Mutating a minibinder against locust SgAbd-4

Target, endocuticle structural glycoprotein SgAbd-4 from Schistocerca gregaria: QAPPDKVIPIISQNEVRNPDGSYQWNYETGNGIKADETGTLKKGSKPDEGDFIVAQGSFSYTGPDGTAYSVQYQADDENGFVPQGAHFPTPPPIPPAIQRALDYLATLPSTPEPRP

Starting binder, 94 residues: GKLEKKVKKLLKKFEKEMEKRVEKLLKKAKKELKRAKKQGKKGKKRYRRRKRYYKQKTIEFQAYYQPGVMLYQAAGPNSDTAVEIHYNRMLSIN

Predicted starting complex, target first:
């Protein structure tokens, strides 16, 4: 069935950003898509890493049969983007630019002290 | 249809802008971390803090962009407004 040619309205949206880089946002659109996400600071698992953002979120939508589906996901610098759900499509590949940035930052030493 | 064409155009724009901004972020990271590295012990604290900052920003780009693409994959053209919300949030990353 063809979607309408009218703009799908935003029912609600909210966003909070904190000075430490943590955040939360959510939205709902008029055709039943809802999403939420939090970014929290978490200590790194390696002693020389310091804190980093872990993004956790979800979105939901209505499939063509009228059934509601949802997807949860997490994004961090150790595991990348990891979606979870019983019926979601194949996850998109990591964009090359994001992969390059993650790779560069992951290979940096904690303290740059060259040996003689 | 019209909506599908619109969302595909938006996704191309989203991808291009994301790539541009992440590449700019990476250039800044390389420059700033190189400078802090040159300062030896004086720059150690700054190096660690700025490295963390750039990791945080990279994750934010990923966390806004990839769910937007997944929404399109899952909901098709009906994701138009949702994808636009993700795009606009990405534009707000400093």
């Amino acid at each position: 069935q063809a979607p309408p040619d009218k703009v799908i309205p935003i029912i609600s949206q909210n966003e909070v950003r904190n000075p430490d880089g943590s955040y939360q946002w959510n939205y709902e659109t008029g055709n039943g898509i809802k999403a939420d996400e939090t970014g929290t600071l978490k200590k790194g698992s390696k002693p020389d890493e310091g804190d980093f953002i872990v993004a956790q979120g979800s979105f939901s939508y209505t499939g063509p049969d009228g059934t509601a589906y949802s997807v949860q996901y997490q994004a961090d610098d150790e595991n990348g983007f990891v979606p979870q759900g019983a019926h979601f499509p194949t996850p998109p590949p990591i964009p090359p630019a994001i992969q390059r940035a993650l790779d560069y930052l992951a290979t940096l030493p904690s303290t740059p002290e060259p040996r003689p | 249809g019209k909506l599908e064409k619109k969302v595909k155009k938006l996704l191309k724009k989203f991808e291009k802008e994301m790539e541009k901004r992440v590449e700019k972020l990476l250039k800044k990271a390389k420059k700033e971390l190189k400078r802090a590295k040159k300062q030896g012990k004086k720059g150690k604290k700054r190096y660690r803090r700025r490295k963390r900052y750039y990791k945080q920003k990279t994750i934010e780009f990923q966390a806004y962009y990839q769910p937007g693409v997944m929404l399109y994959q899952a909901a098709g053209p009906n994701s138009d407004t949702a994808v636009e919300i993700h795009y606009n949030r990405m534009l707000s990353i400093n």

The binder meets an extended site with three helices. Helix 1 lies against the target's helical stretch from A97 to Y104. Helix 2 reaches from the target's tail near P112 to aromatic strand residues such as F59, Y61 and F81, and helix 3 covers target I10, W25 and Y27. All structures here are computer-generated, and every effect on binding is predicted from them rather than measured.

Each candidate is made from the reference, the best design so far, and compared with it. Mutations always refer to the binder.

What happens with K51W/R52I in helix 2 together with R89Q in helix 3? Prediction: binding is about the same, so the starting design remains the reference. W51 lies against target F52, L108 and S110, while I52 gives up a hydrogen bond to the backbone of target D51. Q89 loses the salt bridge to target E15. New packing may offset the lost polar contacts.

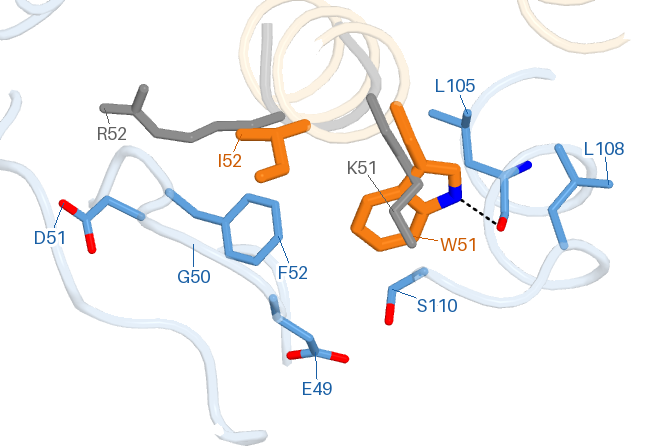
K51W and R52I near target E49, D51, F52 and L108, with old side chains gray, new ones orange and target residues blue. These views use one predicted model apiece and draw its polar contacts as dashes; the text goes by what most predictions agree on, which may be fewer bonds.

How does E23D/K30M/R52M fare? Prediction: it is expected to bind much like the reference. In helix 1, the shorter D23 still pairs with target R100, and M30 rests on target Y104 as lysine did. M52 touches target D51 without arginine's hydrogen bond, which again appears dispensable.

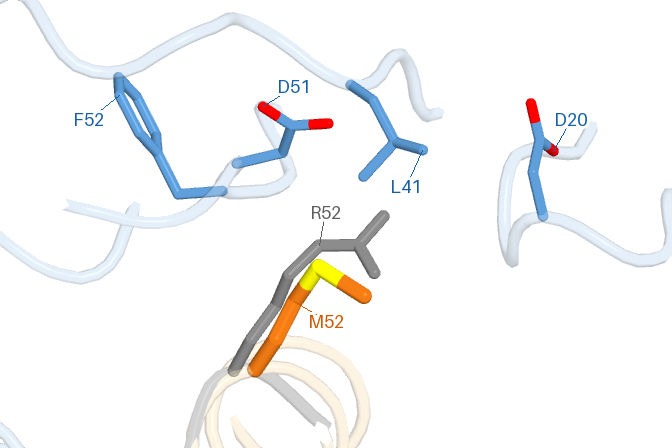
R52M with target D20, L41, D51 and F52.

Suppose three polar side chains become aliphatic, in Y47V/Q66L/N78L? Prediction: no appreciable change. V47 replaces a hydrogen bond to the backbone of target P109 with simple packing, and L66 adds target P92 to its neighbours. L78 keeps the bond to target N31, which runs through the backbone and so needs no polar side chain.

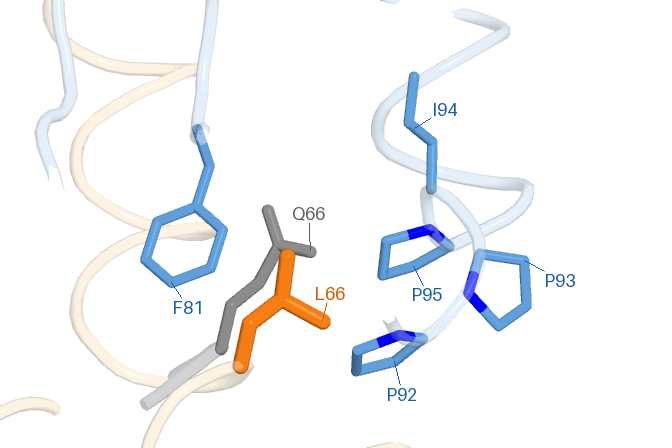
Q66L beside target F81 and P92 through P95.

Does removing a hydroxyl from helix 3 with S92A matter? Prediction: binding stays level. The serine only grazes target E15 and R17, and alanine has no lasting partner, so there is probably little to lose.

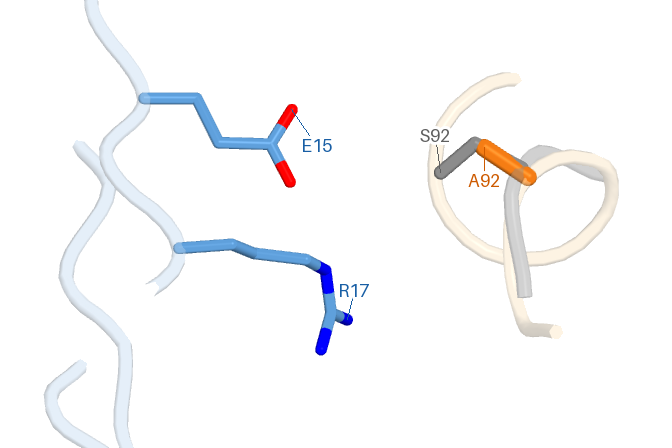
S92A with target E15 and R17.

What about M18V in helix 1? Prediction: this candidate is modelled to bind about as well as the reference. Valine meets target P95 and I98 just as methionine does, suggesting that a shorter nonpolar side chain suffices for this patch.

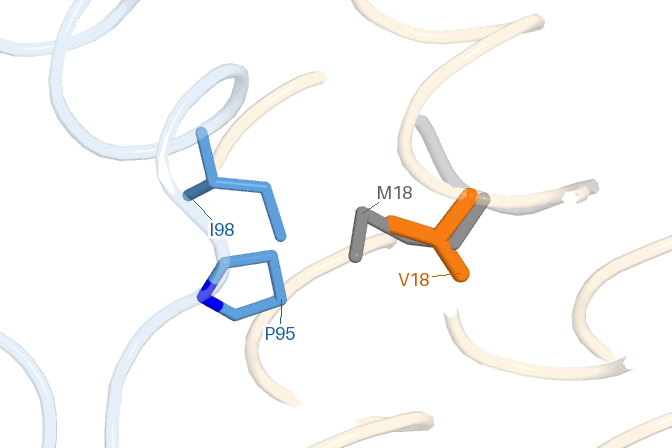
M18V next to target P95 and I98.

Where does L26S/Q66W/T81Q land? Prediction: it is expected to bind worse, and is set aside. Leucine 26 lies across target R100, A101 and Y104, whereas serine scarcely reaches A101. Q81 keeps a hydrogen bond to the backbone of target I8 but loses threonine's packing against target I8, I10 and T29. These losses plausibly outweigh the new contacts of W66 with target P92 and I94, though no mutation is tested alone.

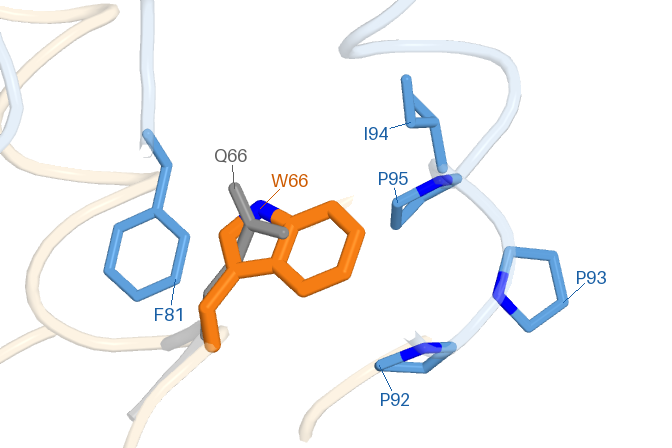
Q66W among target F81, P92, I94 and P95.

Is one positive charge as good as another in K55R? Prediction: yes, binding is essentially unchanged. In helix 2, arginine stays against target L105 and adds salt bridges to target E49 and D77. The contacts do not explain why this brings no benefit, although exposed charge pairs often gain little over their interactions with water.

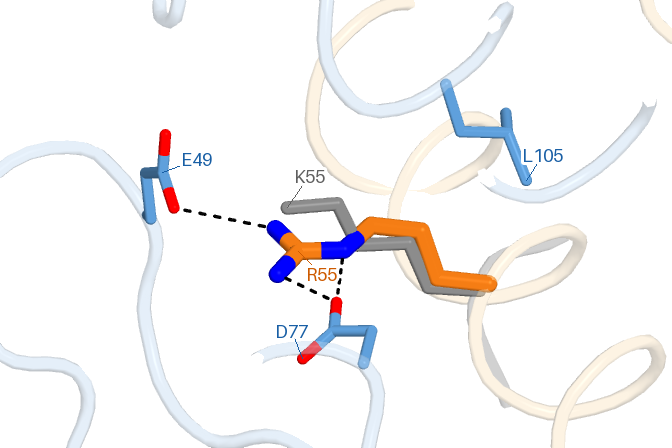
K55R with target E49, D77 and L105.

What does an aromatic ring do in helix 1, with V22Y? Prediction: the candidate is modelled to bind worse. Tyrosine retains valine's contacts with target A97 and I98 and adds A101, but binder K55, Q62 and Y64 lose touch with target L105, F81 and W25, respectively. The bulky ring may disturb how neighbouring helix 2 sits. Valine stays.

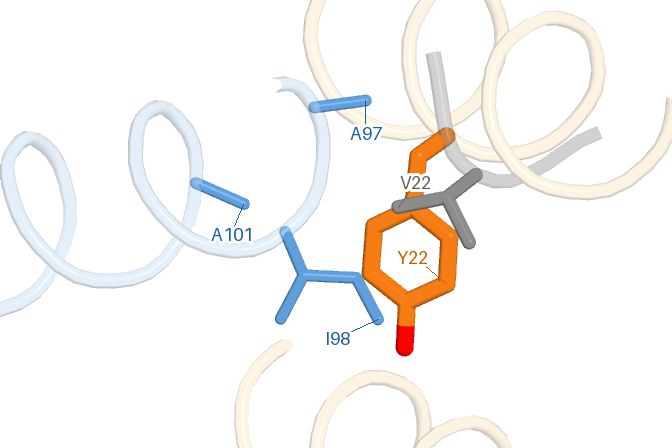
V22Y against target A97, I98 and A101.

And Q66M on its own? Prediction: it ties with the reference. Methionine keeps target F81 and P95 and adds P92, as leucine did. This proline-rich patch seems to accept polar and nonpolar side chains of moderate size equally.

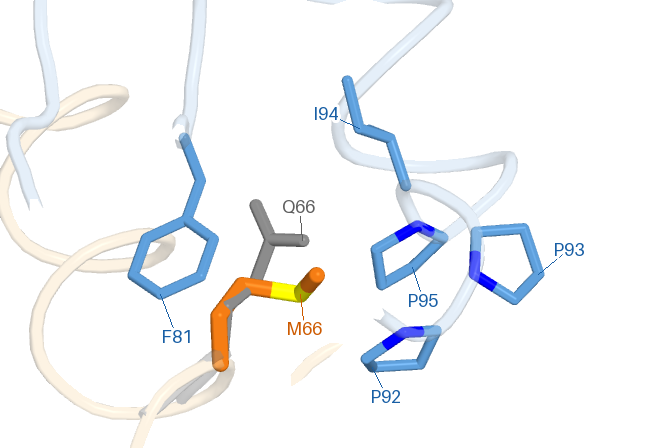
Q66M with target F81 and P92 through P95.

Does moving a side-chain branch count, as in L71I? Prediction: binding is comparable. Both isomers sit in helix 2 against target I33 and F59, so this hydrophobic strand surface apparently accommodates either shape.

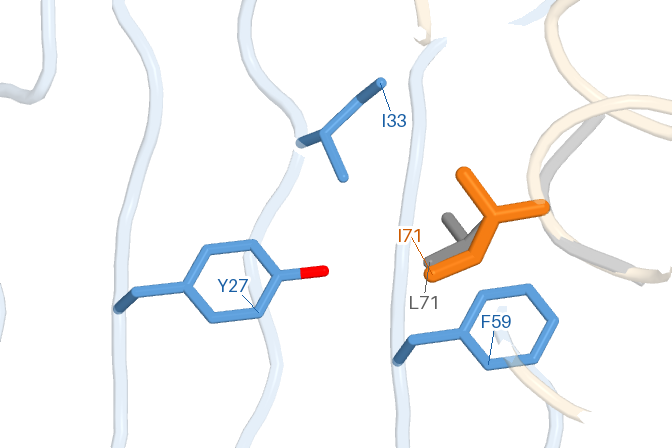
L71I near target Y27, I33 and F59.

How about T58L, also in helix 2? Prediction: it is expected to bind neither better nor worse. Leucine is more hydrophobic than threonine, but it meets the same target residues, A101 and L102, and perhaps finds little extra surface to bury.

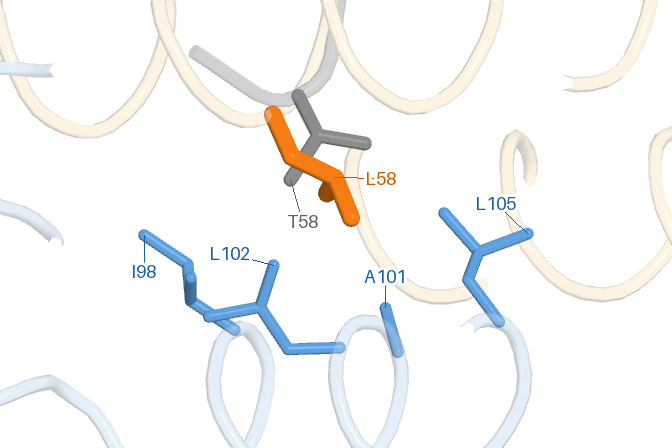
T58L with target I98, A101, L102 and L105.

What follows from E60L/Y64M/R89W? Prediction: little difference, leaving the starting design as the reference. L60 and M64 give up a salt bridge and a hydrogen bond to target R17, and rest on target Y23 and W25, respectively. W89 loses its polar bonds to target Q13 and E15 but spreads over Q13, W25 and Y27. Contact with these aromatic strands may roughly repay the lost bonds.

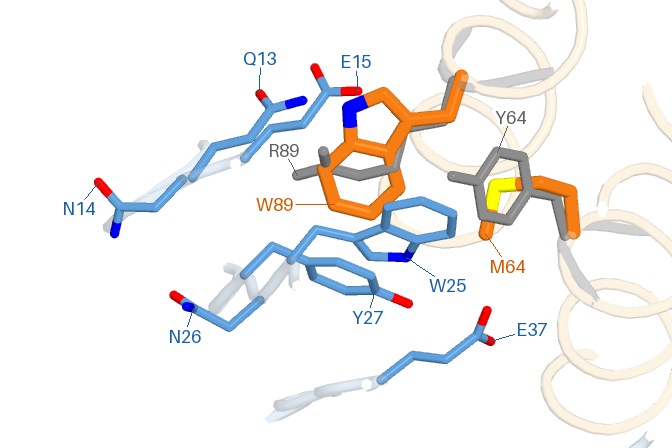
R89W and Y64M with target Q13, E15, W25, Y27 and E37.

What should we expect of A63K/A74I/D80Y? Prediction: this candidate is modelled to bind better, and it becomes the reference with all three mutations. Alanine 63 only brushes the target's strands, whereas lysine forms a salt bridge with target E37, hydrogen-bonds to Y23 and lies along A55, A75 and F81. Its long hydrocarbon stem and charged tip seem suited to that mixed surface. I74 extends alanine's contact with target Y61 to Y69 and F88, and Y80 finds target V7 where aspartate had no stable partner. Filling unused space is a likely explanation, but the credit cannot be divided among the three.

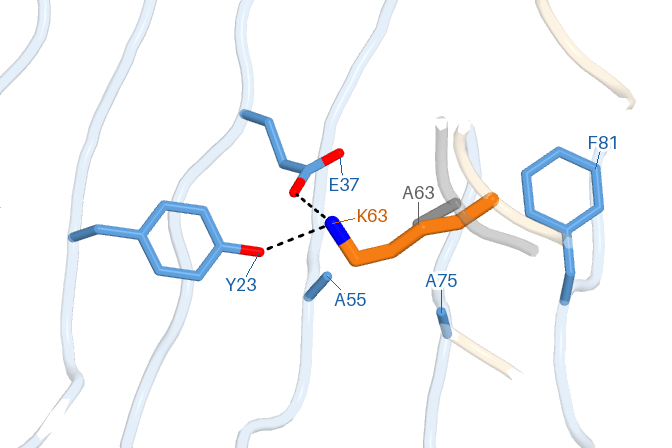
A63K among target Y23, E37, A55, A75 and F81.

What does R49Y do to this reference? Prediction: binding holds steady. Early in helix 2, arginine skims target D48 and E49, while tyrosine settles against target G50. One marginal loop contact seems to replace another, and the mutation is not kept.

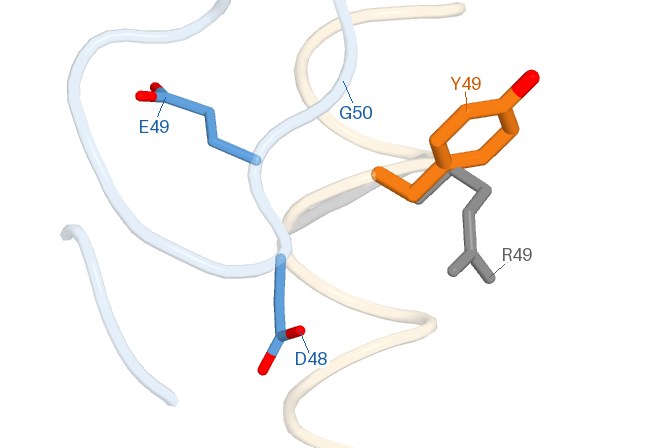
R49Y beside target D48, E49 and G50.

How does K37R/K44S/R89K compare? Prediction: it is expected to bind slightly better, and all three mutations enter the reference. In helix 1, R37 keeps target P112 and adds P109. S44 still touches target P112, and K89 preserves both the salt bridge to target E15 and the contact with W25. Broader contact with the target's tail may help, but the gain is small and no mutation is isolated.

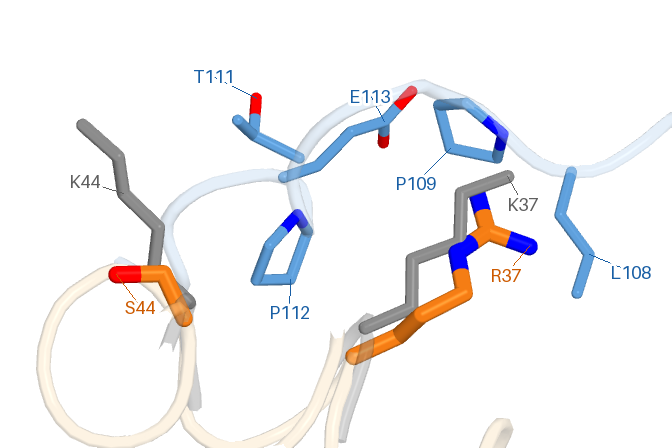
K37R and K44S with target L108, P109, T111, P112 and E113.

Would a longer, more flexible side chain change anything, in I74M? Prediction: the candidate matches the reference, so isoleucine stays. Methionine retains target F59, Y61 and Y69 and adds S60 and F88, while binder N78 loses its packing against target Y61. Either hydrophobic residue appears adequate for this aromatic cluster.

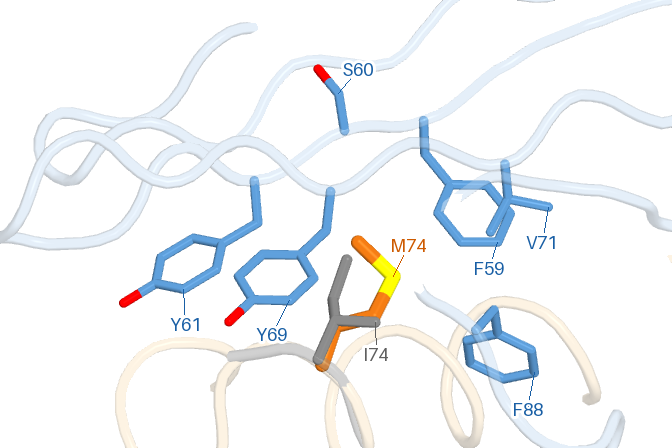
I74M among target F59, S60, Y61, Y69, V71 and F88.

What if P67T replaces the proline within helix 2? Prediction: slightly better binding, and T67 is carried into the reference. Threonine keeps the contacts with target F59 and F81 and also reaches Y73. The modest gain could come from that fit, or from restoring the backbone amide hydrogen that proline lacks.

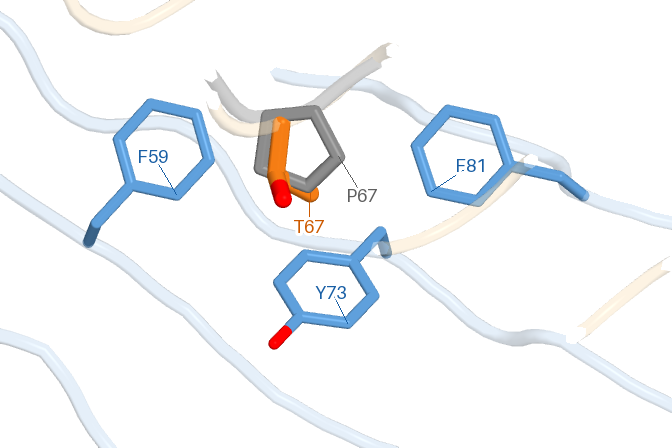
P67T with target F59, Y73 and F81.

What comes of E23W/L26W/Y47A? Prediction: the candidate is expected to bind worse, so the reference stands. W23 loses the salt bridge to target R100 and finds no regular partner. A47 abandons tyrosine's hydrogen bond to the backbone of target P109 and its contacts with T111 and P112. W26 meets target A101 and Y104, as leucine does. The lost contacts are plausible causes, though the bulk of W26 may also contribute.

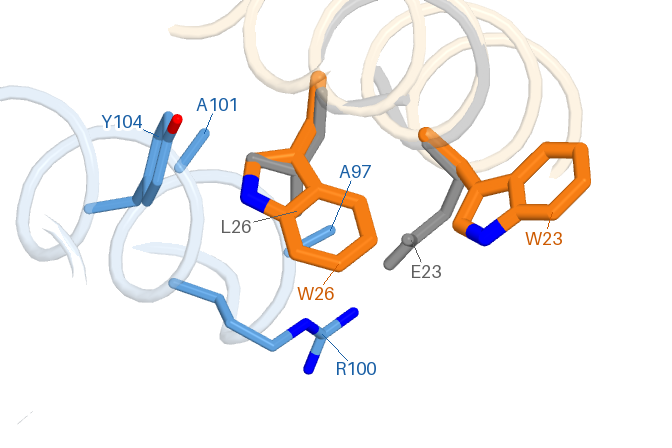
L26W and E23W near target A97, R100, A101 and Y104.

Does S44L, early in helix 2, shift the balance? Prediction: binding is much the same, and serine is retained. Leucine adds target T111 to the existing contact with P112, but a small addition on this presumably flexible tail may be worth little.

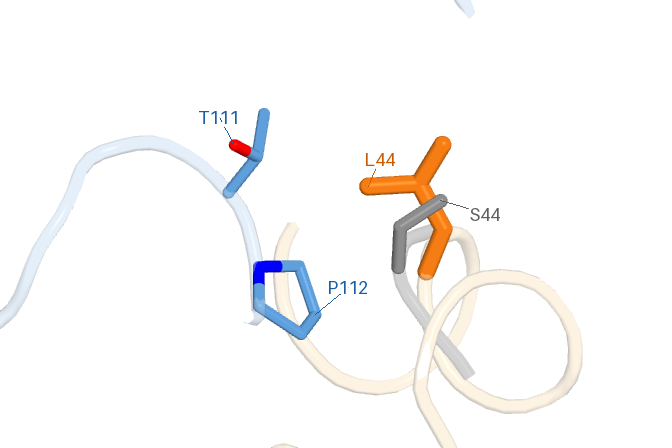
S44L beside target T111 and P112.

The best design overall carries K37R/K44S/A63K/P67T/A74I/D80Y/R89K. It is predicted to bind far better than the start, with a confidently modelled interface.

Final sequence: GKLEKKVKKLLKKFEKEMEKRVEKLLKKAKKELKRARKQGKKGSKRYRRRKRYYKQKTIEFQKYYQTGVMLYQIAGPNSYTAVEIHYNKMLSIN

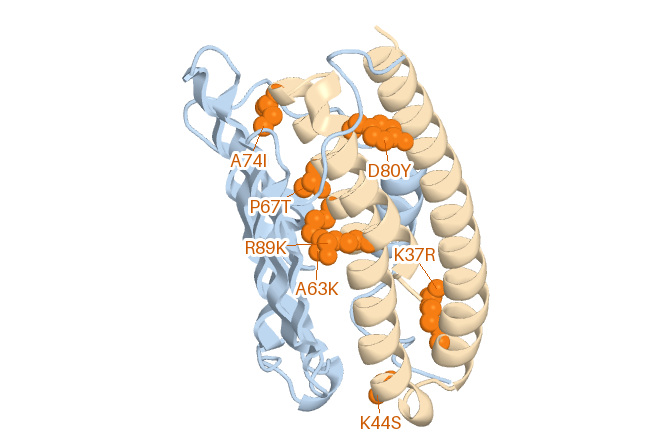
The whole final complex, with the target pale blue, the binder pale orange and side chains that differ from the start as orange spheres.

What, then, does this target want? The predictions favor a binder that covers its aromatic strands closely. The clearest gain combines a long, positive side chain at binder position 63, facing target E37 and Y23, with a sizeable hydrophobe at 74 and tyrosine at 80. Threonine is slightly preferred to proline at 67. Binder M70 and L71 supply further nonpolar contact, and T81, I85 and H86 continue the interface along helix 3.

Against the target's helix, the favored designs keep aliphatic residues at binder positions 22 and 26 and an acid at 23 opposite target R100. Binder R37 and Y47 hold the tail, while positions 18, 44, 52 and 89 tolerate some variety.

The predictions argue against a bulky ring at binder position 22. Less certainly, because the mutations come in groups, they discourage serine or tryptophan at 26 and stripping the contacts from 23, 47 or 81. Extra salt bridges at 55, or more hydrophobic side chains at 58 and 66, bring no predicted advantage by themselves.